# Redesigning a minibinder against the kinase RsbW

The target was the serine/threonine-protein kinase RsbW from Micromonosporaceae.

Target sequence: MDEAEVIEVQVPVDPAYLAVLRTAAAGLATRLRFTLGEIEDLRIAVDEAAAMLIAGGGKGPSGGGIAPGAEMTCRFDVTEADVTVSVSVPGTGRLLGTDTIPWRVLNALTGTVSTRESESSTTITLVKNRTDGND

Starting binder sequence: MSAIKAFVKEAGGSLSREELIELFERMEGRLANAFRDYIQGFISREDYEARAKFYKDIIKYLEEQIQ

All structures and effects on binding were computational predictions, not measurements.

## 1. E22→N, A50→F and R51→W

The starting binder, the first reference, received E22→N in helix 2 and A50→F and R51→W in helix 3, and ranked far worse. Binder E22 had rested against target I101 and A50 against target L36, while R51 had formed a salt bridge with target E40. The variant could not be placed reliably, so lost charge pairing and added bulk were only possible explanations.

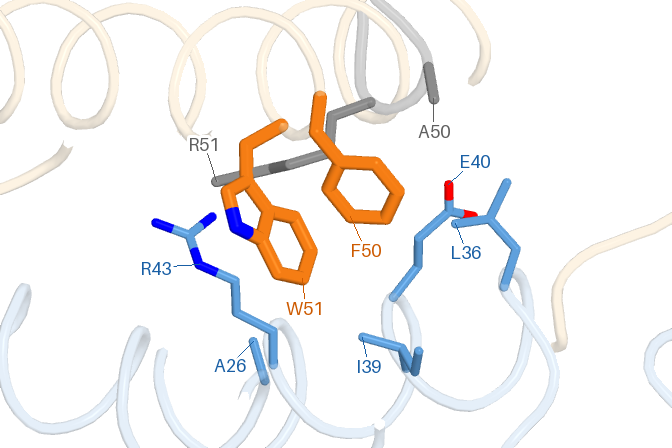
R51→W and A50→F near target L36, E40 and R43, with old side chains gray, new ones orange and target residues blue. Each close-up shows one of several predicted models, with close polar atoms joined by dashes; the discussion ignores those that don't recur across predictions.

## 2. I4→L, R26→S and R30→N

With I4→L in helix 1 and R26→S and R30→N in helix 2, the binder was predicted to bind more weakly. Its arginines had paired with target E48, and R30 also with target D47, whereas their short, neutral replacements only hydrogen-bonded to E48. Binder L4 kept hydrophobic contact with target I44 and L109 but lost the backbone hydrogen bond to target D41. Either loss could have contributed.

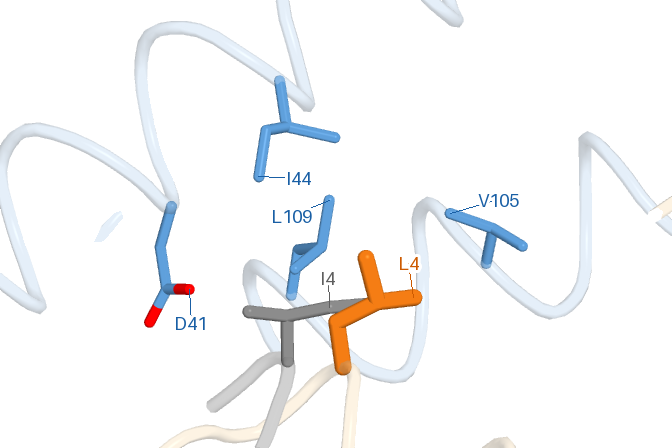
I4→L among target D41, I44, V105 and L109.

## 3. F7→E, E19→F and F42→I

The modelled interface deteriorated sharply with F7→E in helix 1, E19→F in helix 2 and F42→I in the following loop. In the reference, F7 lay against target A108, E19 paired with target R104, and F42 covered target A19 and V20. No dependable complex emerged to show the new contacts, although a charge at the nonpolar site of binder position 7 was plausibly unfavorable.

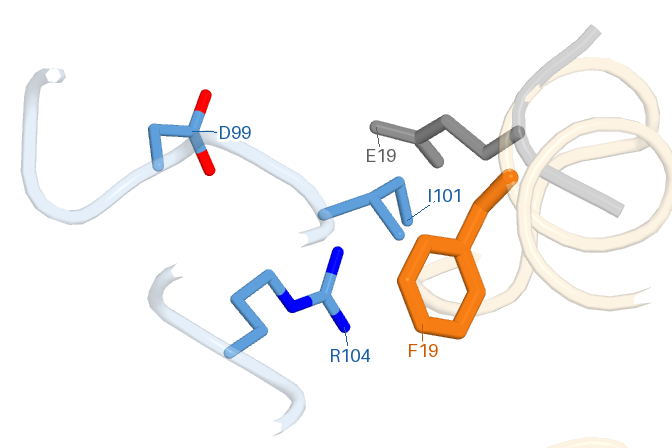
E19→F near target I101 and R104, with the variant superimposed on the reference pose.

## 4. S2→T, A3→V and L23→I

S2→T and A3→V at the binder's N-terminus, with L23→I in helix 2, were expected to reduce affinity greatly. S2 had touched target G37, the A3 backbone had hydrogen-bonded to target D41, and L23 had grazed target I101 and V105. The new residues were all β-branched, which can strain helices, but the variant's placement was too uncertain to test this explanation.

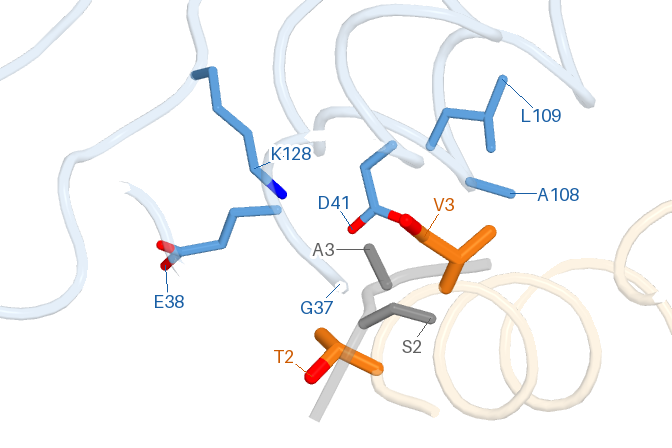
A3→V and S2→T near target G37, D41 and L109.

## 5. R26→M, A34→V and E46→A

This round combined R26→M and A34→V in helix 2 with E46→A in helix 3, and the design ranked better. Binder M26 gave up the salt bridge to target E48 but lay against target E48, I101, P102 and V105. A flexible, nonpolar chain probably suited this largely hydrophobic patch. Binder positions 34 and 46 made no lasting contact before or after, though indirect contributions remained possible. This design became the reference.

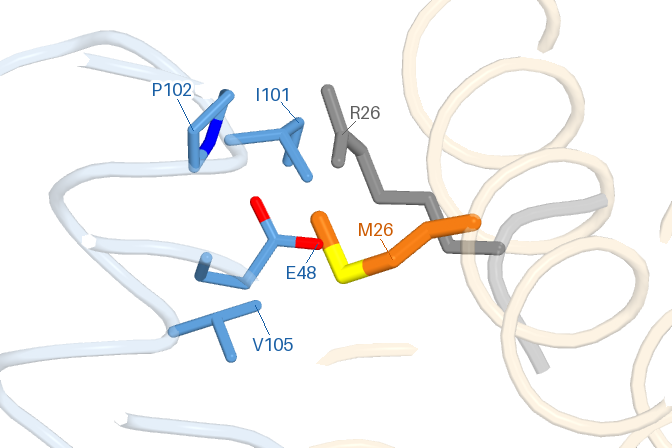
R26→M among target E48, I101, P102 and V105.

## 6. E19→V, D37→Y and Y55→F

E19→V and D37→Y in helix 2, together with Y55→F in helix 3, gave a design predicted to bind much more weakly. Binder V19 lost the salt bridge to target R104, Y37 replaced the one to target R22 with a hydrogen bond, and F55 lacked the hydroxyl that had bonded to target E40. The backbone bonds to target D41 also vanished, suggesting a cumulative loss of polar contacts.

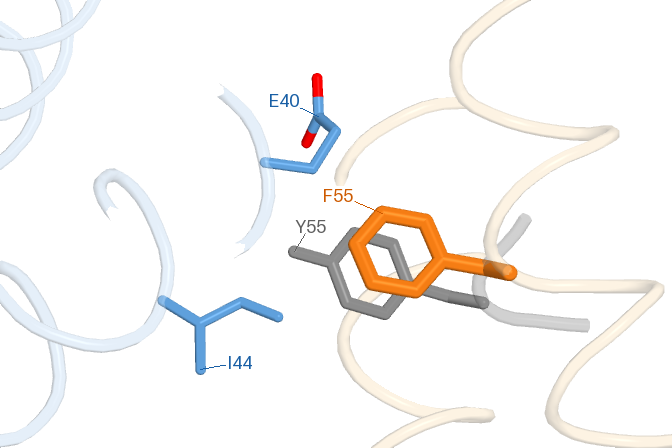
Y55→F beside target E40 and I44.

## 7. E19→L, L23→F and R51→H

A variant carrying E19→L, L23→F and R51→H ranked far worse. It removed the binder charges that had paired with target R104 and E40, and enlarged a side chain adjoining target I101. Without a credible binding arrangement, the effects of charge and size could not be separated.

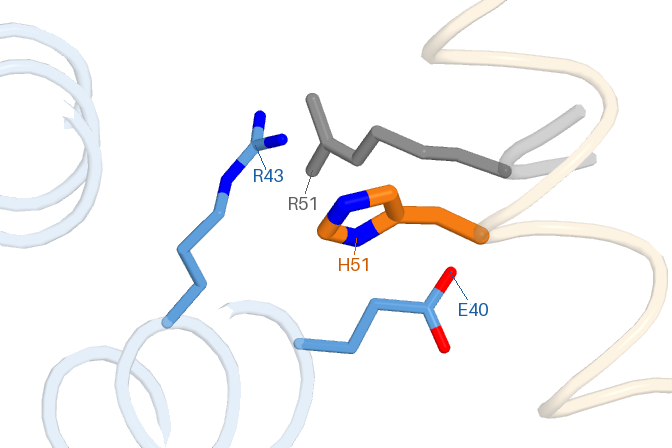
R51→H beside target E40 and R43.

## 8. L15→Y, M26→F and Y55→F

Introducing L15→Y in the loop after helix 1, along with M26→F and Y55→F, left predicted affinity about the same. Binder Y15 still met target I101, and F26 traded that residue for target I44 while retaining its other neighbors. Binder F55 stayed against target E40 and I44 without a hydrogen bond, suggesting that the hydroxyl was dispensable here. The reference was retained.

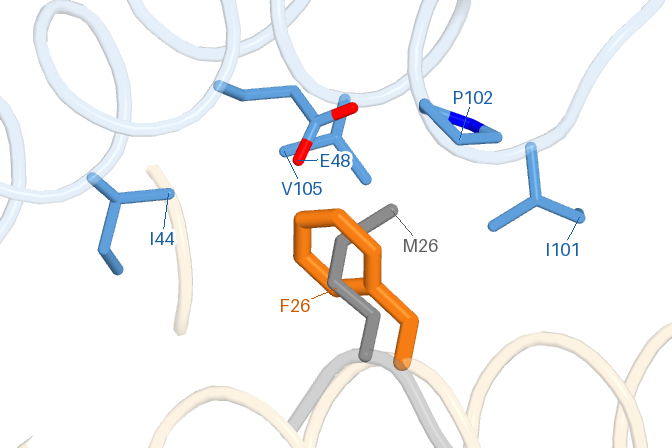
M26→F among target I44, E48, I101, P102 and V105.

## 9. N33→Q, R51→D and F54→Q

After N33→Q in helix 2 and R51→D and F54→Q in helix 3, the modelled interface deteriorated. Binder N33 had touched target R22 and hydrogen-bonded to target D47, but the longer glutamine held neither. Binder D51 paired with target R43 while bringing a negative charge near target E40, which Q54 now only skimmed. Repulsion and reduced packing may have outweighed the new salt bridge.

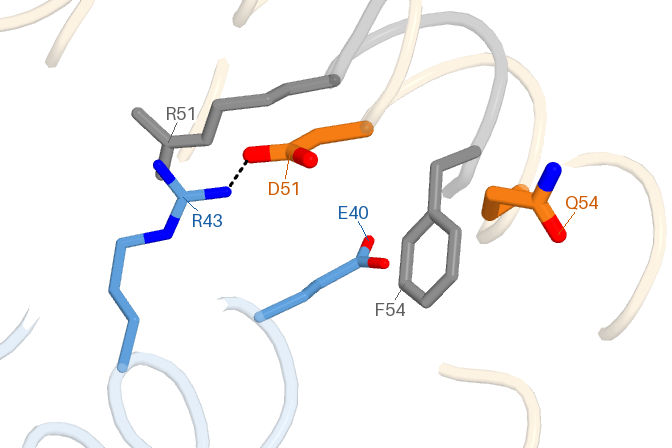
R51→D and F54→Q beside target E40 and R43.

## 10. S2→D, E19→D and Q40→G

The changes S2→D, E19→D and Q40→G were expected to reduce affinity substantially. Binder D2 left target G37, and the neighboring backbone lost its bonds to target D41, perhaps because this acidic region repelled the added carboxylate. The shorter binder D19 no longer paired with target R104. Glycine removed only a marginal contact with target A16, but might have destabilized helix 2.

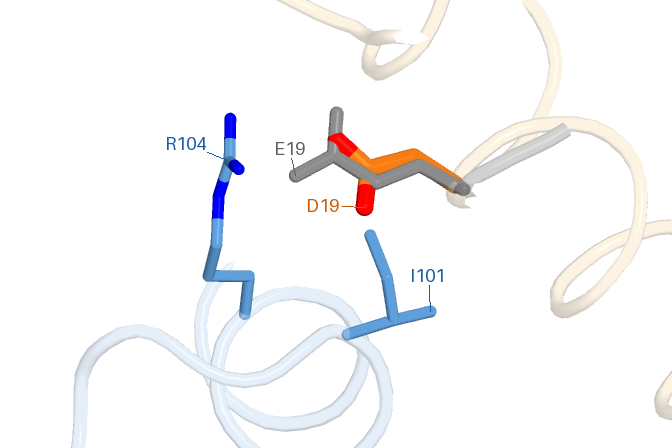
E19→D beside target I101 and R104.

## 11. E22→F, F42→M and R51→V

With E22→F, F42→M and R51→V, the design ranked worse. Binder F22 added contact with target P102, but M42 only brushed target A19, where the aromatic ring had covered both A19 and V20. Binder V51 touched target E40 but could not form a salt bridge. The losses apparently exceeded any benefit from the new ring.

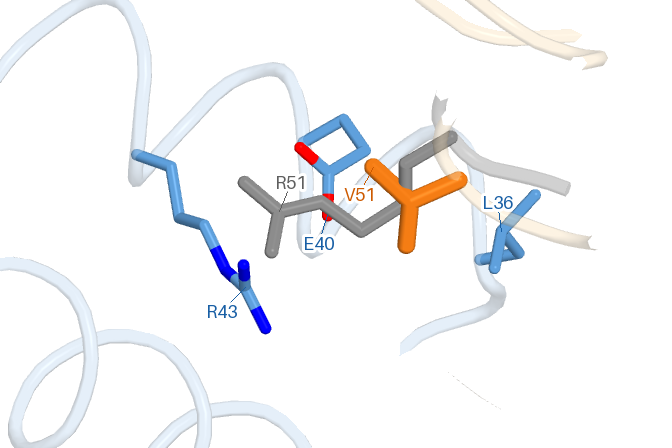
R51→V near target L36, E40 and R43.

## 12. D37→Y, R51→D and Y55→S

Weaker binding was predicted for the combination of D37→Y, R51→D and Y55→S. Binder Y37 lay against target A19 and R22, while D51 took over the salt bridge to target R22 and left target E40. Binder S55 seemed too short to reach target E40 or I44. Poorer coverage of this target helix, including a lost backbone bond to its D41, was a plausible cause.

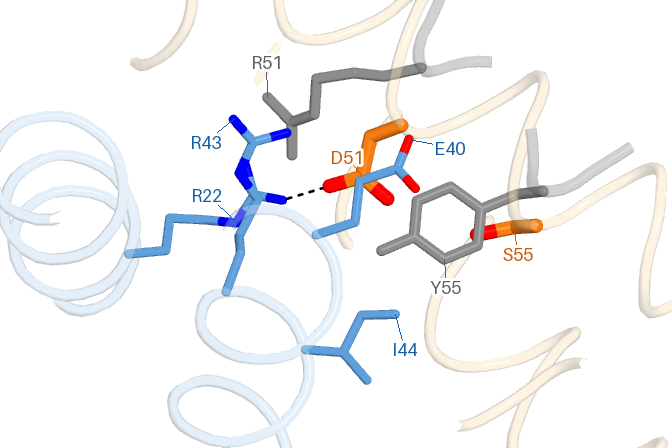
R51→D and Y55→S near target R22, E40, R43 and I44.

## 13. M26→Y, N33→K and R51→E

When M26→Y, N33→K and R51→E were introduced, the modelled interface deteriorated markedly. Binder Y26 kept the methionine's contacts and hydrogen-bonded to target E48. Binder K33 paired with target D47 but approached the positive target R22, and binder E51 did the reverse. Each new salt bridge thus came with a likely repulsion, and binder I4 also lost its hold on target D41 and I44.

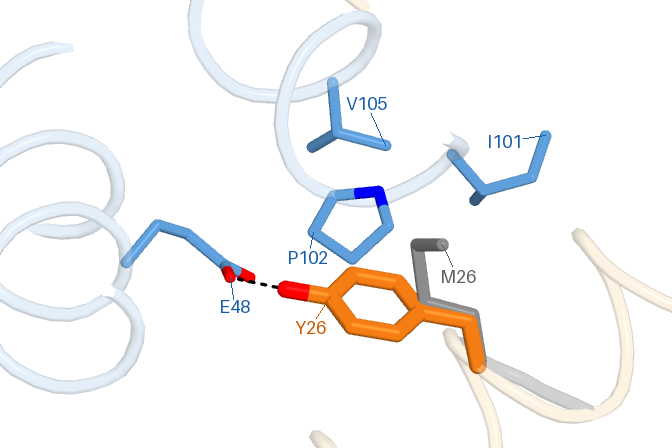
M26→Y among target E48, I101, P102 and V105, with the old binder superimposed on the new pose.

## 14. E22→V, R30→Y and Y55→H

E22→V, R30→Y and Y55→H gave a design predicted to bind more tightly. Binder Y30 exchanged salt bridges for packing against target I44 and D47 and a hydrogen bond to target E48. A ring with a polar tip may have suited this mixed surface, although no change was isolated. Binder V22 kept contact with target I101, and H55 preserved the hydrogen bond to target E40. The design became the reference despite losing the salt bridge between binder E19 and target R104.

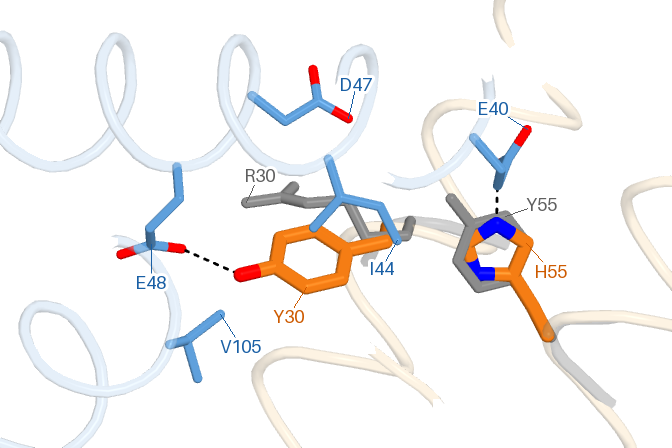
R30→Y and Y55→H near target E40, I44, D47 and E48.

## 15. A3→K, K5→Q and D47→L

With the binder changes A3→K and K5→Q in helix 1 and D47→L in helix 3, the modelled interface improved. Binder K3 kept its backbone bond to target D41 and now also lay against that residue, whose charge plausibly favored a lysine. Elsewhere, binder D37 gained a salt bridge to target R43. Binder Q5 and L47 had no persistent partners but could have helped indirectly. All three changes were carried forward.

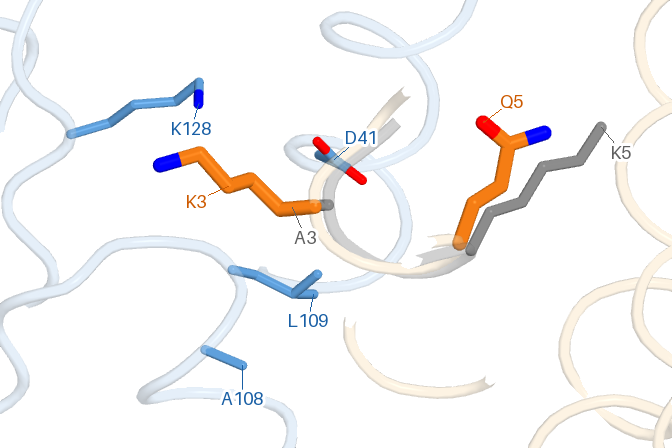
A3→K and K5→Q with target D41, A108, L109 and K128.

## 16. I4→F, F24→K and G29→R

Combining I4→F with F24→K and G29→R in helix 2 produced a design that ranked far worse. Binder F4 kept the isoleucine's contacts and added target V105, and R29 paired with target E48, but H55 lost its hydrogen bond to target E40. These shifts hardly explained so large a decline. Binder position 24 lay outside the interface, where lysine might have disturbed the fold.

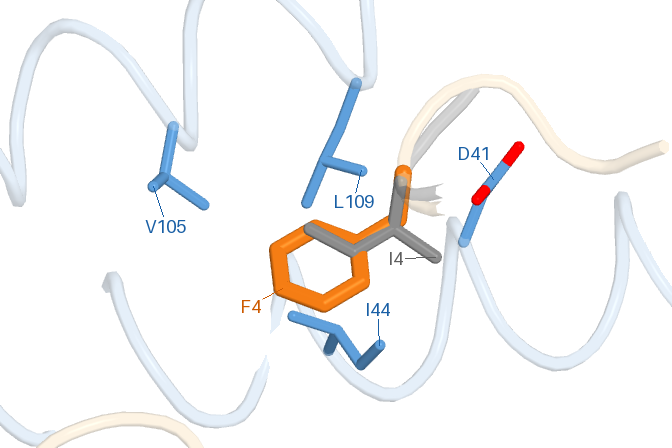
I4→F among target D41, I44, V105 and L109.

## 17. S16→T, G29→R and A50→S

The loop change S16→T, with G29→R and A50→S, left the ranking essentially unchanged, and the reference was kept. Binder T16 remained off the interface, and S50, like the alanine, only grazed target L36. Binder R29 again paired with target E48, so an additional salt bridge did not guarantee a predicted gain.

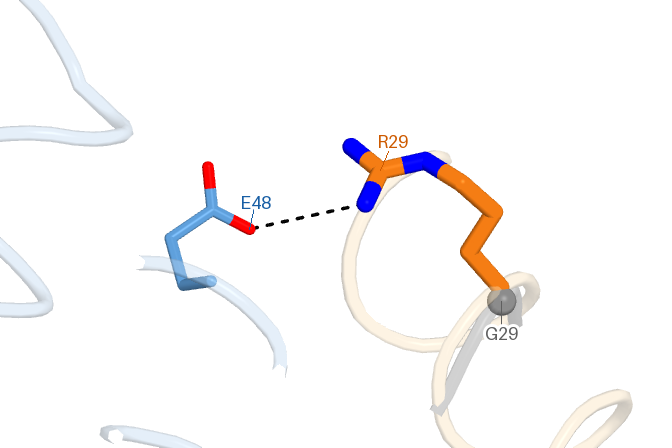
G29→R beside target E48.

## 18. I4→F, F42→N and E64→R

I4→F and F42→N, with E64→R in helix 3, were expected to reduce affinity greatly. Binder N42 scarcely reached the patch of target A19, V20 and T23 that phenylalanine had covered, while R64 stayed clear of the target. Binder F4 again kept its contacts, though its presence in both large declines from this reference hinted at excess bulk.

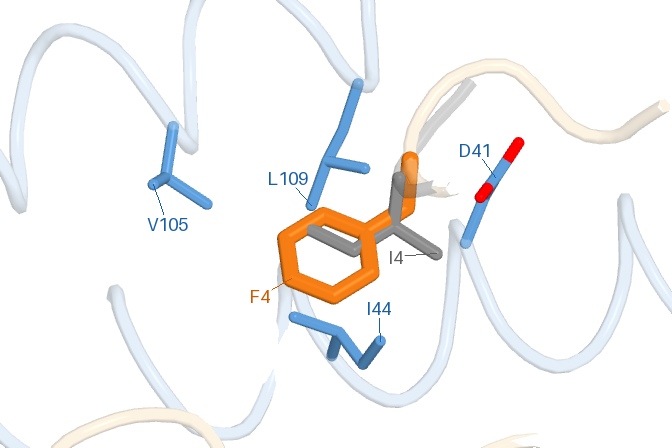
I4→F beside target D41, I44, V105 and L109.

## The resulting design and what the predictions favored

The best design came from round 15 and ranked far better than the start, with a confidently predicted interface. It carried A3→K, K5→Q, E22→V, R26→M, R30→Y, A34→V, E46→A, D47→L and Y55→H.

Final binder sequence: MSKIQAFVKEAGGSLSREELIVLFEMMEGYLANVFRDYIQGFISRALYEARAKFHKDIIKYLEEQIQ

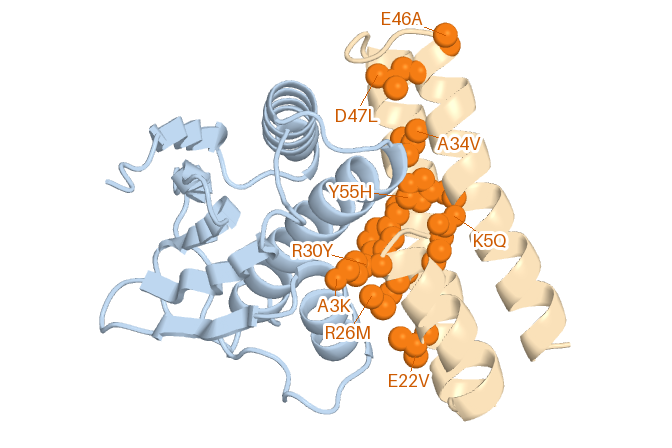
The final complex, with the target pale blue, the binder pale orange and side chains that differ from the start as orange spheres.

Because changes always came in groups, preferences at single positions were inferences. The predictions favored nonpolar coverage of target I101, P102 and V105 by binder F7, L15, V22, L23 and M26, with phenylalanine apparently tolerated at position 26. They also favored binder I4 against target I44 and L109, an aromatic binder F42 over target A19, V20 and T23, and backbone bonds from binder K3 and I4 to target D41.

On the charged surface, the preferred binder had tyrosine at 30 facing target I44, D47 and E48, asparagine at 33 bonding to target D47, and aspartate at 37 pairing with target R22 and R43. Around target E40, it had arginine at 51 and rings at 54 and 55. Every design that replaced binder I4, E19, F42 or R51 ranked lower. The predictions therefore favored keeping those residues, and avoiding both small polar substitutes for interface rings and new charges that gain a partner while approaching a like charge.